Interviewer: The target is the DGC domain protein from Methanosarcinales: MTDNNCCCSSVVGIFPCSGGSNVGQLANQAAIEMTKNGKGNMMCTVGIGGRIAGLMKSAEGVDEIVAIDGCPLNCAKKTLKNAGIDVNEHVIITELGIKKNKDLDLKQEQVNEVLEKINS

The starting antibody Fv, numbered sequentially along each chain, is: VH: EVQLLESGGGLVQPGGSLRLSCAASGFTGDIKYMSWVRQAPGKGLEWVSSISDSPRSTYYADSVKGRFTISRDNSKNTLYLQMNSLRAEDTAVYYCARLLFGSSSGSDKDTVWGQGTTVTVSS VL: QAVLTQPASLSASPGASASLTCTLRSGLSIEDRRIYWYQQKPGSPPQYLLRYSSDSKKQQGSGVPSRFSGSKDASANAGILLISGLQSEDEADYYCMIARLGRIVFGGGTKLTVL

Here is the predicted structure of the unmutated complex.
Amino acid sequence: MTDNNCCCSSVVGIFPCSGGSNVGQLANQAAIEMTKNGKGNMMCTVGIGGRIAGLMKSAEGVDEIVAIDGCPLNCAKKTLKNAGIDVNEHVIITELGIKKNKDLDLKQEQVNEVLEKINS
Amino acid sequence: EVQLLESGGGLVQPGGSLRLSCAASGFTGDIKYMSWVRQAPGKGLEWVSSISDSPRSTYYADSVKGRFTISRDNSKNTLYLQMNSLRAEDTAVYYCARLLFGSSSGSDKDTVWGQGTTVTVSS
Amino acid sequence: QAVLTQPASLSASPGASASLTCTLRSGLSIEDRRIYWYQQKPGSPPQYLLRYSSDSKKQQGSGVPSRFSGSKDASANAGILLISGLQSEDEADYYCMIARLGRIVFGGGTKLTVL
């Protein structure tokens, strides 16, 4: 299914923080899992920070912008807002009850906990 | 120009099943997101279920999860709602609607609603 | 707790203005959130009026008079539908709506009476 004009036709665009902490990586993994489960499309937060024209257009074409941040530093949300993109839904992993640390070896049970709490 | 036309409503006993259909016509581009919304007599609007893009995502209200299944046949431009284990509280007018249509696609299409089809669940 | 709360009824005189509120529950922010508004008359399906996120990010439905407008009250965590120059045909039920993670939430609706 190849299409020259194929671009993301997602209703929900998911922009994760991909920072160097467990919660930053959980934000990224949650975006991956939500995409795999058909809850939206993971998009490139770094590309928005860099003002990459095609990625900006893709972000402007979705109906719901979701930012997933690991912690209250709000890197994903601020990246989007600094680029003039409103964030319609904001999730902060630490506010789901997960403590921030520097362990990058994510456990599947913790990923599942995050996904369950985001959907509740 | 865009039209949504529901069918399949009727009277059914509790525990029964019905399948609603929504025929879409007049669309010039892809339909990203389609929904069923119901309204019980004298009550407000209640979202039931949605499906997005090439049936990649399905969404359900908690009140119908496990009993209702939304699906879509792209070859017929038709949206379906399979309703099983029906209960009296499912009695409503069921609308097919396109509620979300993007913010920067270059198209400012309105939301579109069908006329509704009535489902009555009664002994 | 209801995600969106609307007053059940509101009355206003012809020619006056009506301000219909749609309040988001505690824990959710109206900031940057897109609010959709619908009008429904008896016996008819709802009709789209407008959506509003900010003055620079809003959209009026086709054929909807400019006397219908959207705004927000940040201190009340609420979306606002303003109807100015009220006419008798504005008597209807009005619903607000938002999307959350691909799911749809409607407010309970406000019955507007024009007397």
């Amino acid at each position: 299914m190849t299409d020259n004009n194929c671009c993301c036709s997602s209703v929900v665009g998911i922009f994760p923080c991909s920072g160097g902490s467990n919660v930053g990586q959980l934000a990224n993994q949650a975006a991956i899992e939500m995409t795999k489960n058909g809850k939206g499309n993971m998009m490139c937060t770094v590309g928005i920070g860099g003002r990459i024209a095609g990625l900006m257009k893709s972000a402007e074409g979705v109906d719901e912008i979701v930012a997933i941040d690991g912690c209250p530093l709000n890197c994903a949300k601020k990246t989007l807002k600094n680029a003039g993109i409103d964030v319609n839904e904001h999730v902060i992993i630490t506010e789901l009850g997960i403590k921030k640390n520097k362990d990058l070896d994510l456990k599947q049970e913790q990923v599942n906990e995050v996904l369950e709490k985001i959907n509740s | 120009e865009v039209q949504l036309l529901e069918s399949g409503g009727g009277l059914v006993q509790p525990g029964g099943s019905l399948r609603l259909s929504c025929a879409a016509s007049g669309f010039t581009g892809d339909i990203k997101y389609m929904s069923w919304v119901r309204q019980a007599p004298g009550k407000g609007l209640e979202w039931v279920s949605s499906i997005s893009d090439s049936p990649r995502s399905t969404y359900y209200a908690d009140s119908v999860k496990g009993r209702f299944t939304i699906s879509r046949d792209n070859s017929k431009n038709t949206l379906y709602l399979q309703m099983n284990s029906l209960r009296a509280e499912d009695t409503a007018v069921y609308y097919c609607a396109r509620l979300l249509f993007g913010s920067s696609s270059g198209s400012d299409k309105d939301t579109v609603w069908g006329q509704g089809t009535t489902v009555t669940v009664s002994s | 707790q209801a995600v969106l709360t609307q007053p059940a009824s509101l009355s206003a005189s012809p020619g006056a203005s009506a301000s219909l509120t749609c309040t988001l529950r505690s824990g959710l922010s109206i900031e940057d959130r897109r609010i959709y508004w619908y009008q429904q008359k008896p016996g008819s399906p709802p009709q789209y009026l407008l959506r509003y996120s900010s003055d620079s990010k809003k959209q009026q439905g086709s054929g909807v008079p400019s006397r219908f407008s959207g705004s927000k009250d940040a201190s009340a965590n609420a979306g606002i539908l303003l109807i100015s120059g009220l006419q008798s045909e504005d008597e209807a039920d009005y619903y607000c709506m938002i999307a959350r993670l691909g799911r749809i939430v409607f407010g309970g609706g406000t019955k507007l009476t024009v007397l």

Designer: All structures and binding effects here are computed, and only experiments could confirm them.

Interviewer: What does S to H at VH position 104 do?

Designer: The serine, in CDR-H3, grazes target E60. The replacement is predicted to improve binding and becomes the incumbent, the design that edits build on. Histidine only brushes target D3, S9 and G61, while VH K32 and S103 lose hydrogen bonds, so the contacts don't explain the gain.

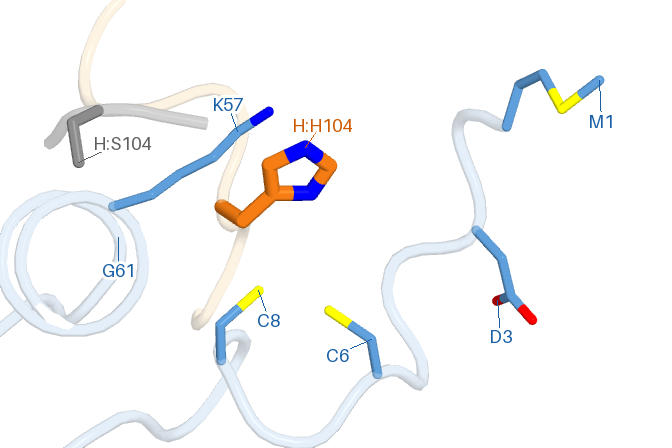
S to H at VH position 104, old side chain gray and new orange, with target residues including D3 and G61 in blue. In every panel, a dashed line is a polar contact in that particular model; a bond that most other predictions lack is treated as absent in the text.

Interviewer: How about G to N at VH position 102, with L to Y at VL position 101 and G to F at VL 102?

Designer: The VH glycine's backbone hydrogen-bonds to target D63. Both VL backbones bond to target E64, and the leucine rests against V66. Together the replacements are predicted to impair binding severely, and no reliable pose emerges. Two aromatic rings may crowd CDR-L3 against the target strand, though no edit is isolated.

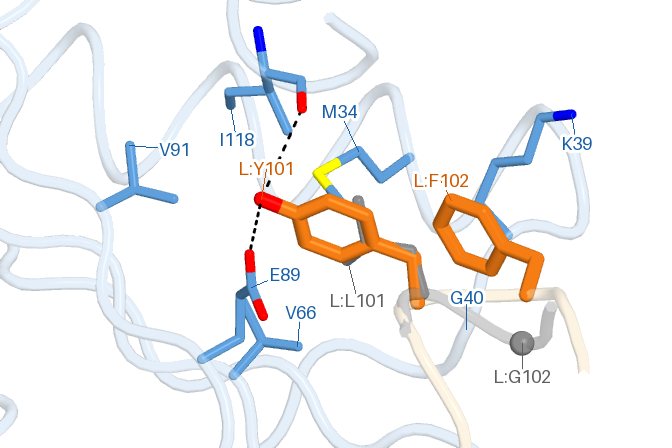
L to Y at VL position 101 and G to F at VL 102, with target M34, V66 and E89.

Interviewer: And Y to I at VH position 33, S to N at VH 57 and A to N at VL 99?

Designer: The tyrosine contacts target V11, the serine bonds to G38's backbone, and the alanine skims E64. Predicted binding is essentially unchanged, so the incumbent stays. Both VH positions keep their contacts, and VL N99 packs against target E64. The pose shifts, with gains and losses elsewhere that may cancel.

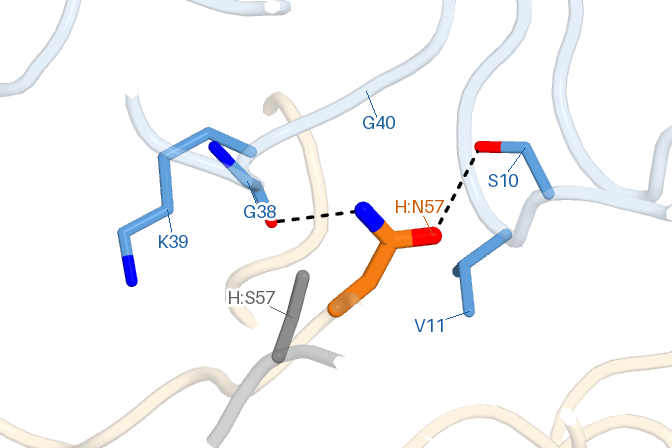
S to N at VH position 57, with target G38, K39 and G40.

Interviewer: What happens with D to Y at VL position 32?

Designer: This CDR-L1 aspartate forms a salt bridge with target K81, lies against the like-charged D86 and bonds through its backbone to N88. The replacement is predicted to impair binding. Tyrosine keeps the latter two contacts, but losing the salt bridge probably outweighs any relief from repulsion.

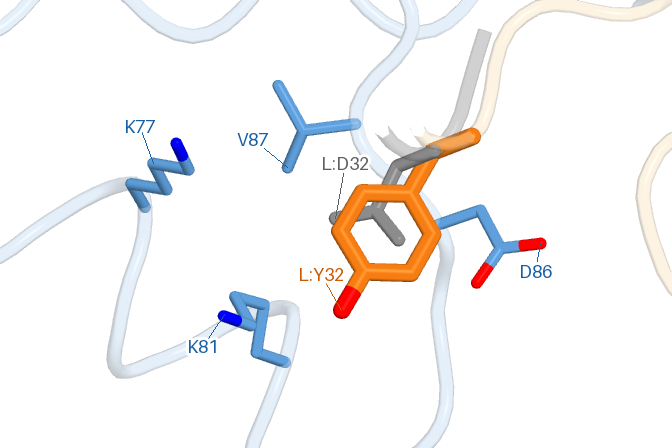
D to Y at VL position 32, with target K77, K81 and D86.

Interviewer: Suppose we combine L to F at VH position 100 with D to N at VL 32, A to N at VL 99 and R to K at VL 100?

Designer: The leucine touches target V11 and D63, the aspartate pairs with K81, the alanine grazes E64, and the arginine pairs with E89. This set is predicted to impair binding. Lysine preserves the pairing with target E89, but phenylalanine keeps only V11, and VL N32 loses K81. The missing charge may again matter, although the pose also shifts and sheds hydrogen bonds.

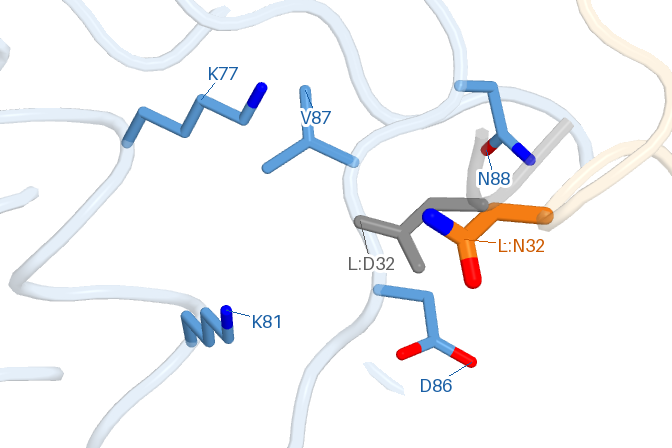
D to N at VL position 32, with target K81, D86 and N88.

Interviewer: What about S to Y at VH position 57, R to K at VL 33 and S to Y at VL 53?

Designer: The VH serine bonds to target G38, the arginine engages N88 and E89, and the VL serine hardly reaches D86. The combination is predicted to improve binding greatly and becomes the incumbent. VH Y57 covers target S10, G38 and G40, VL Y53 lies against target D86, and VL K33 retains both partners. As the pose shifts, VH Y59 gains target V11 and K39. Broader aromatic packing plausibly helps, but the three edits share the credit.

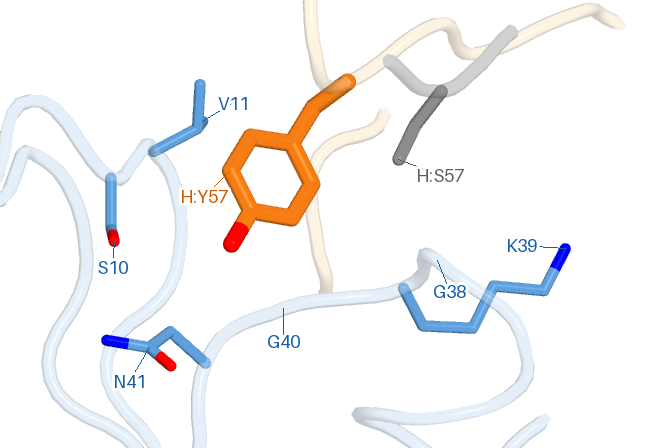
S to Y at VH position 57, with target S10, G38 and G40.

Interviewer: Take Y to P at VH position 33, D to E at VL 32 and L to I at VL 101.

Designer: The tyrosine meets target V11, the aspartate now pairs with K77 and bonds to N88, and the leucine nestles among V66, E89 and I118. This round is predicted to impair binding. Glutamate keeps the salt bridge but loses target N88, proline scarcely reaches V11, and isoleucine trades V66 and I118 for M34. Poorer hydrophobic fit may contribute.

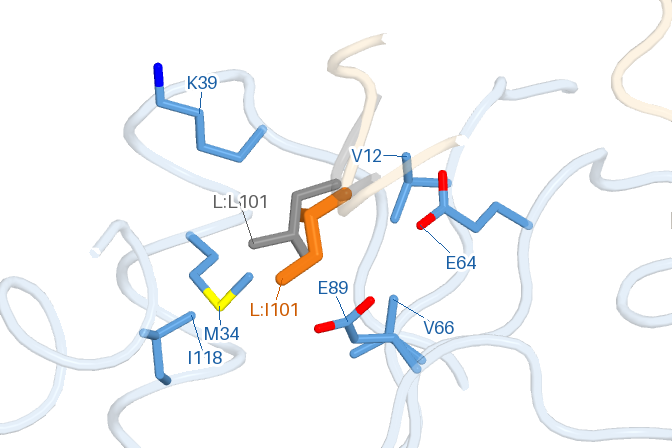
L to I at VL position 101, with target M34, V66 and I118.

Interviewer: Within VH, what of S to D at position 54, L to G at 100 and F to L at 101?

Designer: The serine has no stable contact, the leucine packs against target D63, and the phenylalanine brushes it. Predicted binding holds level, and the incumbent remains. VH L101 takes over that packing, and VH K32 gains a salt bridge to target D63, perhaps offsetting a hydrogen bond lost from VH G102.

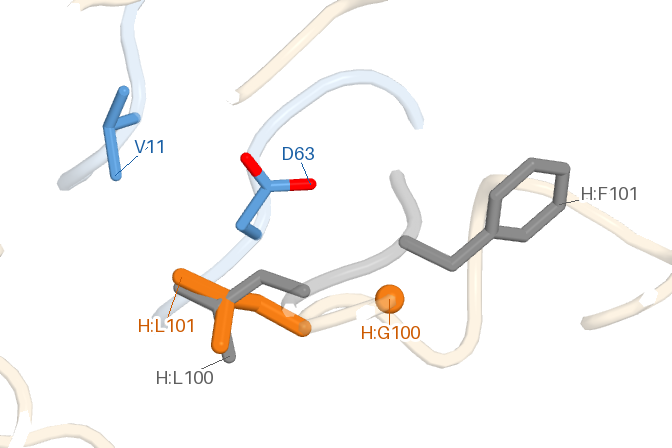
L to G at VH position 100 and F to L at VH 101, with target V11 and D63.

Interviewer: How does D to Y at VL position 32 fare on this incumbent?

Designer: Here the aspartate pairs with target K77 and contacts N88. Tyrosine is predicted to impair binding sharply. It hydrogen-bonds to target K77 and adds packing against V87 and H90, but the salt bridge disappears and VH Y59 loses target K39. Extra contact apparently cannot substitute for the charge.

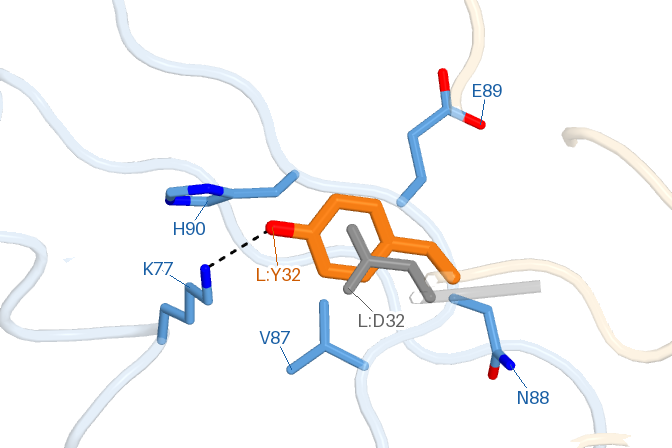
D to Y at VL position 32, with target K77, N88 and H90.

Interviewer: And S to G at VH position 103, L to D at VL 28 and R to Y at VL 100?

Designer: The serine skims target V62 and D63, and the leucine skims E89. The arginine pairs with target E89 and bonds to S120's backbone. These replacements are predicted to impair binding heavily, leaving no dependable pose. Removing a positive charge while adding a negative one near that glutamate is a plausible cause.

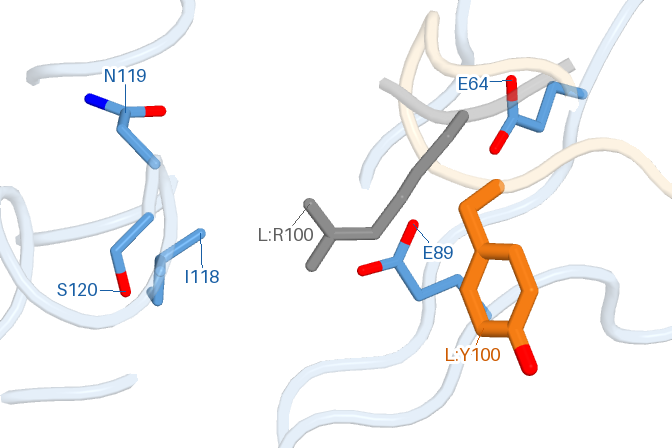
R to Y at VL position 100, with target E89 and S120.

Interviewer: What does H to M at VH position 104 give?

Designer: The histidine now rests against target I65. Binding is predicted to stay about the same, so the incumbent keeps histidine. Methionine finds no lasting contact, suggesting that this packing contributes little.

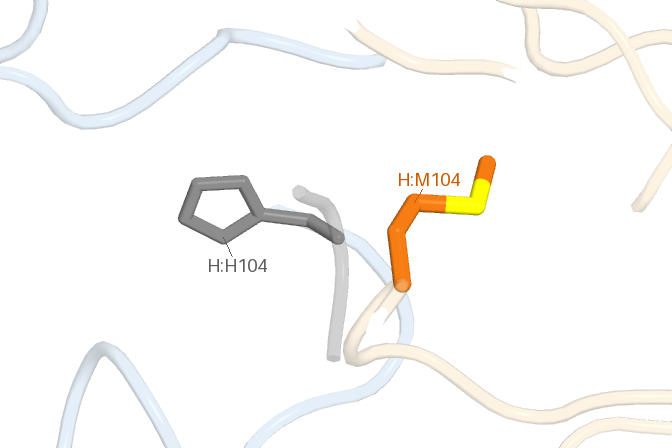
H to M at VH position 104, with no target residue near enough to draw.

Interviewer: Consider Y to P at VH position 33, G to D at VH 102 and L to K at VL 101.

Designer: The tyrosine touches target V11, the glycine bonds to D63, and the leucine contacts V66, E89 and I118. The trio is predicted to impair binding greatly. Without a trustworthy pose, I can only infer that aspartate repels target D63 and that lysine suits the leucine's largely nonpolar site poorly.

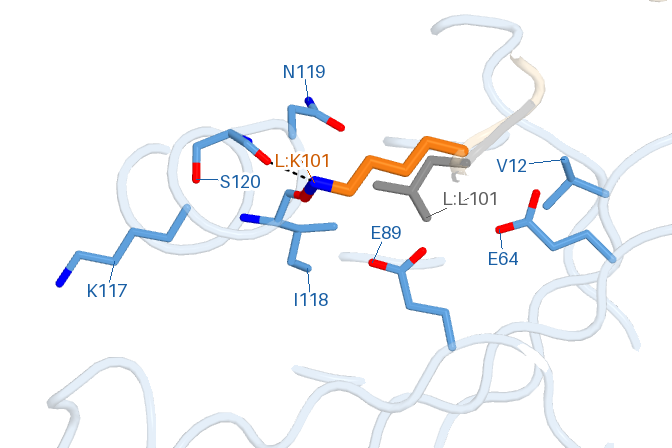
L to K at VL position 101, with target V12, E89 and I118.

Interviewer: Within VL, how about Y to E at position 53, A to H at 99 and L to T at 101?

Designer: The tyrosine lies against target D86, the alanine grazes E64, and the leucine reaches V66 and I118. This variant is predicted to impair binding substantially. Glutamate puts like charge beside target D86, histidine makes only glancing contact, and threonine gains hydrogen bonds to E89 but loses the hydrophobic packing. Repulsion and lost packing probably both count.

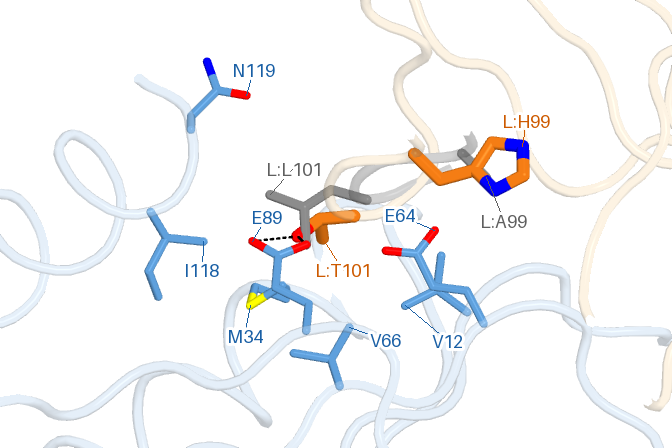
L to T at VL position 101 and A to H at VL 99, with target E64, V66 and E89.

Interviewer: What follows from Y to D at VH position 59, G to D at VH 102, R to H at VL 34 and R to Y at VL 100?

Designer: The tyrosine contacts target V11 and K39. The glycine and VL R34 bond to target D63, and VL R100 pairs with target E89. The round is predicted to impair binding severely, with no credible pose. Adding acids and removing arginines likely clashes with this acidic surface.

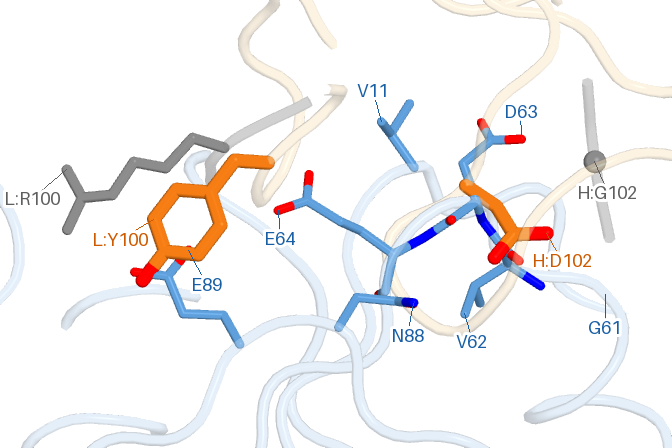
R to Y at VL position 100 and G to D at VH 102, with target D63, E64 and E89.

Interviewer: And G to L at VH position 102, K to I at VL 33 and L to D at VL 101?

Designer: The glycine bonds to target D63, the lysine engages N88 and E89, and the leucine packs among V66, E89 and I118. Together they are predicted to impair binding drastically when replaced this way. The pose is unresolved, but isoleucine cannot form a salt bridge, and aspartate would probably face target E64 and E89.

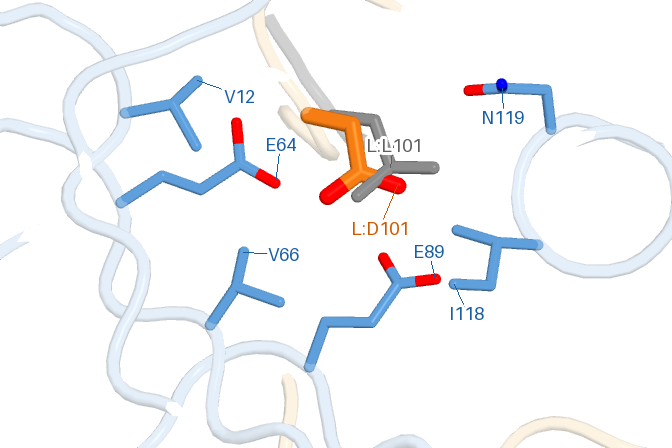
L to D at VL position 101, with target E64, V66 and E89.

Interviewer: What about Y to Q at VH position 57, Y to M at VH 59 and K to L at VL 33?

Designer: These CDR-H2 tyrosines cover target S10, V11 and G38 through G40, while the lysine pairs with E89. The replacements are predicted to impair binding greatly. No convincing pose forms, perhaps because aromatic packing and a charge pair go at once.

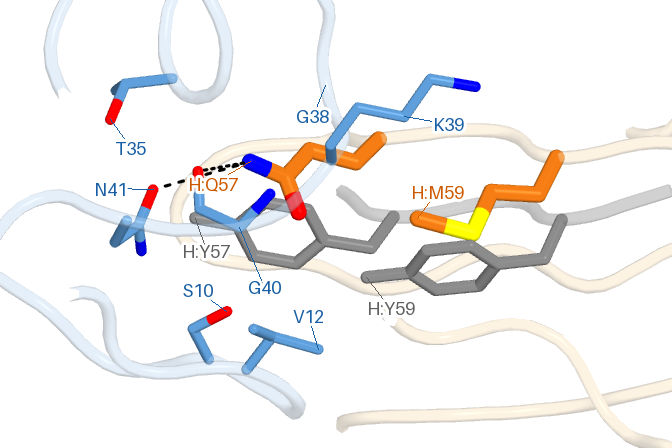
Y to Q at VH position 57 and Y to M at VH 59, with target S10, G38 and K39.

Interviewer: How about D to G at VH position 53, S to D at VH 54, G to R at VH 102 and R to E at VL 103?

Designer: The aspartate brushes target S9 and the glycine bonds to D63, while the serine and arginine lack stable partners. This set is predicted to improve binding and becomes the incumbent. VH G53 has no steady contact, VH D54 meets target C8, VH R102 bonds to target G61's backbone, and VL E103 forms a salt bridge with target K39. Better charge matching may help, though no edit is tested alone.

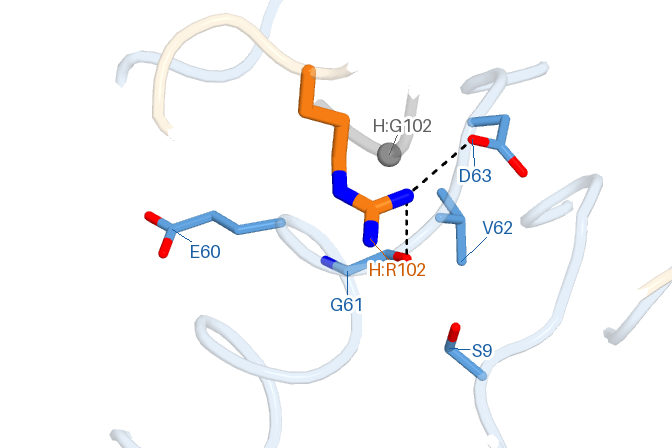
G to R at VH position 102, with target E60, G61 and D63.

Interviewer: Which design comes out best overall?

Designer: That incumbent, which is predicted to improve binding greatly over the start. It carries VH G53, D54, Y57, R102 and H104, with VL K33, Y53 and E103: VH: EVQLLESGGGLVQPGGSLRLSCAASGFTGDIKYMSWVRQAPGKGLEWVSSISGDPRYTYYADSVKGRFTISRDNSKNTLYLQMNSLRAEDTAVYYCARLLFRSHSGSDKDTVWGQGTTVTVSS VL: QAVLTQPASLSASPGASASLTCTLRSGLSIEDKRIYWYQQKPGSPPQYLLRYYSDSKKQQGSGVPSRFSGSKDASANAGILLISGLQSEDEADYYCMIARLGEIVFGGGTKLTVL

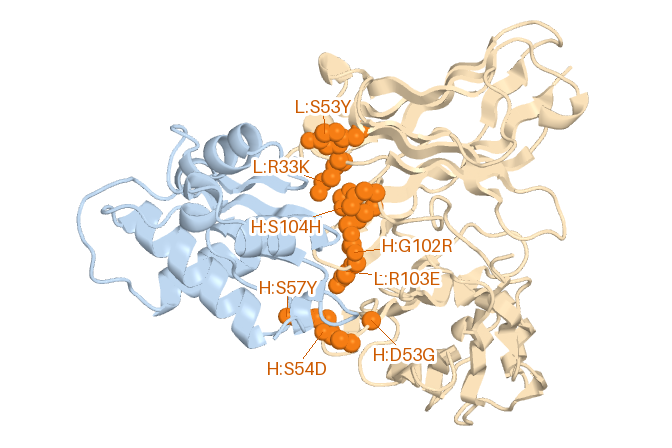
The final complex, target pale blue and binder pale orange, with side chains that differ from the start as orange spheres.

Interviewer: So what does this target want from a binder?

Designer: The predictions favor matched charges: positive side chains at VL 33 and 100 for target E89, and aspartate at VL 32 for target K77, the preference best supported by single replacements. An acid at VL 103 may help by pairing with target K39.

They also favor tyrosines at VH 57 and 59 over the target loops around V11 and G38, and at VL 53 against target D86. Leucine suits VL 101, reaching target I118 while the CDR-L3 backbone bonds to target E64. VH 102 accommodates glycine or, in the final combination, arginine.

They disfavor removing the charge at VL 32, polar or charged residues at VL 101, and new acids facing target D63, D86 or E89. Most of these preferences come from combined replacements, so each position's share remains an inference.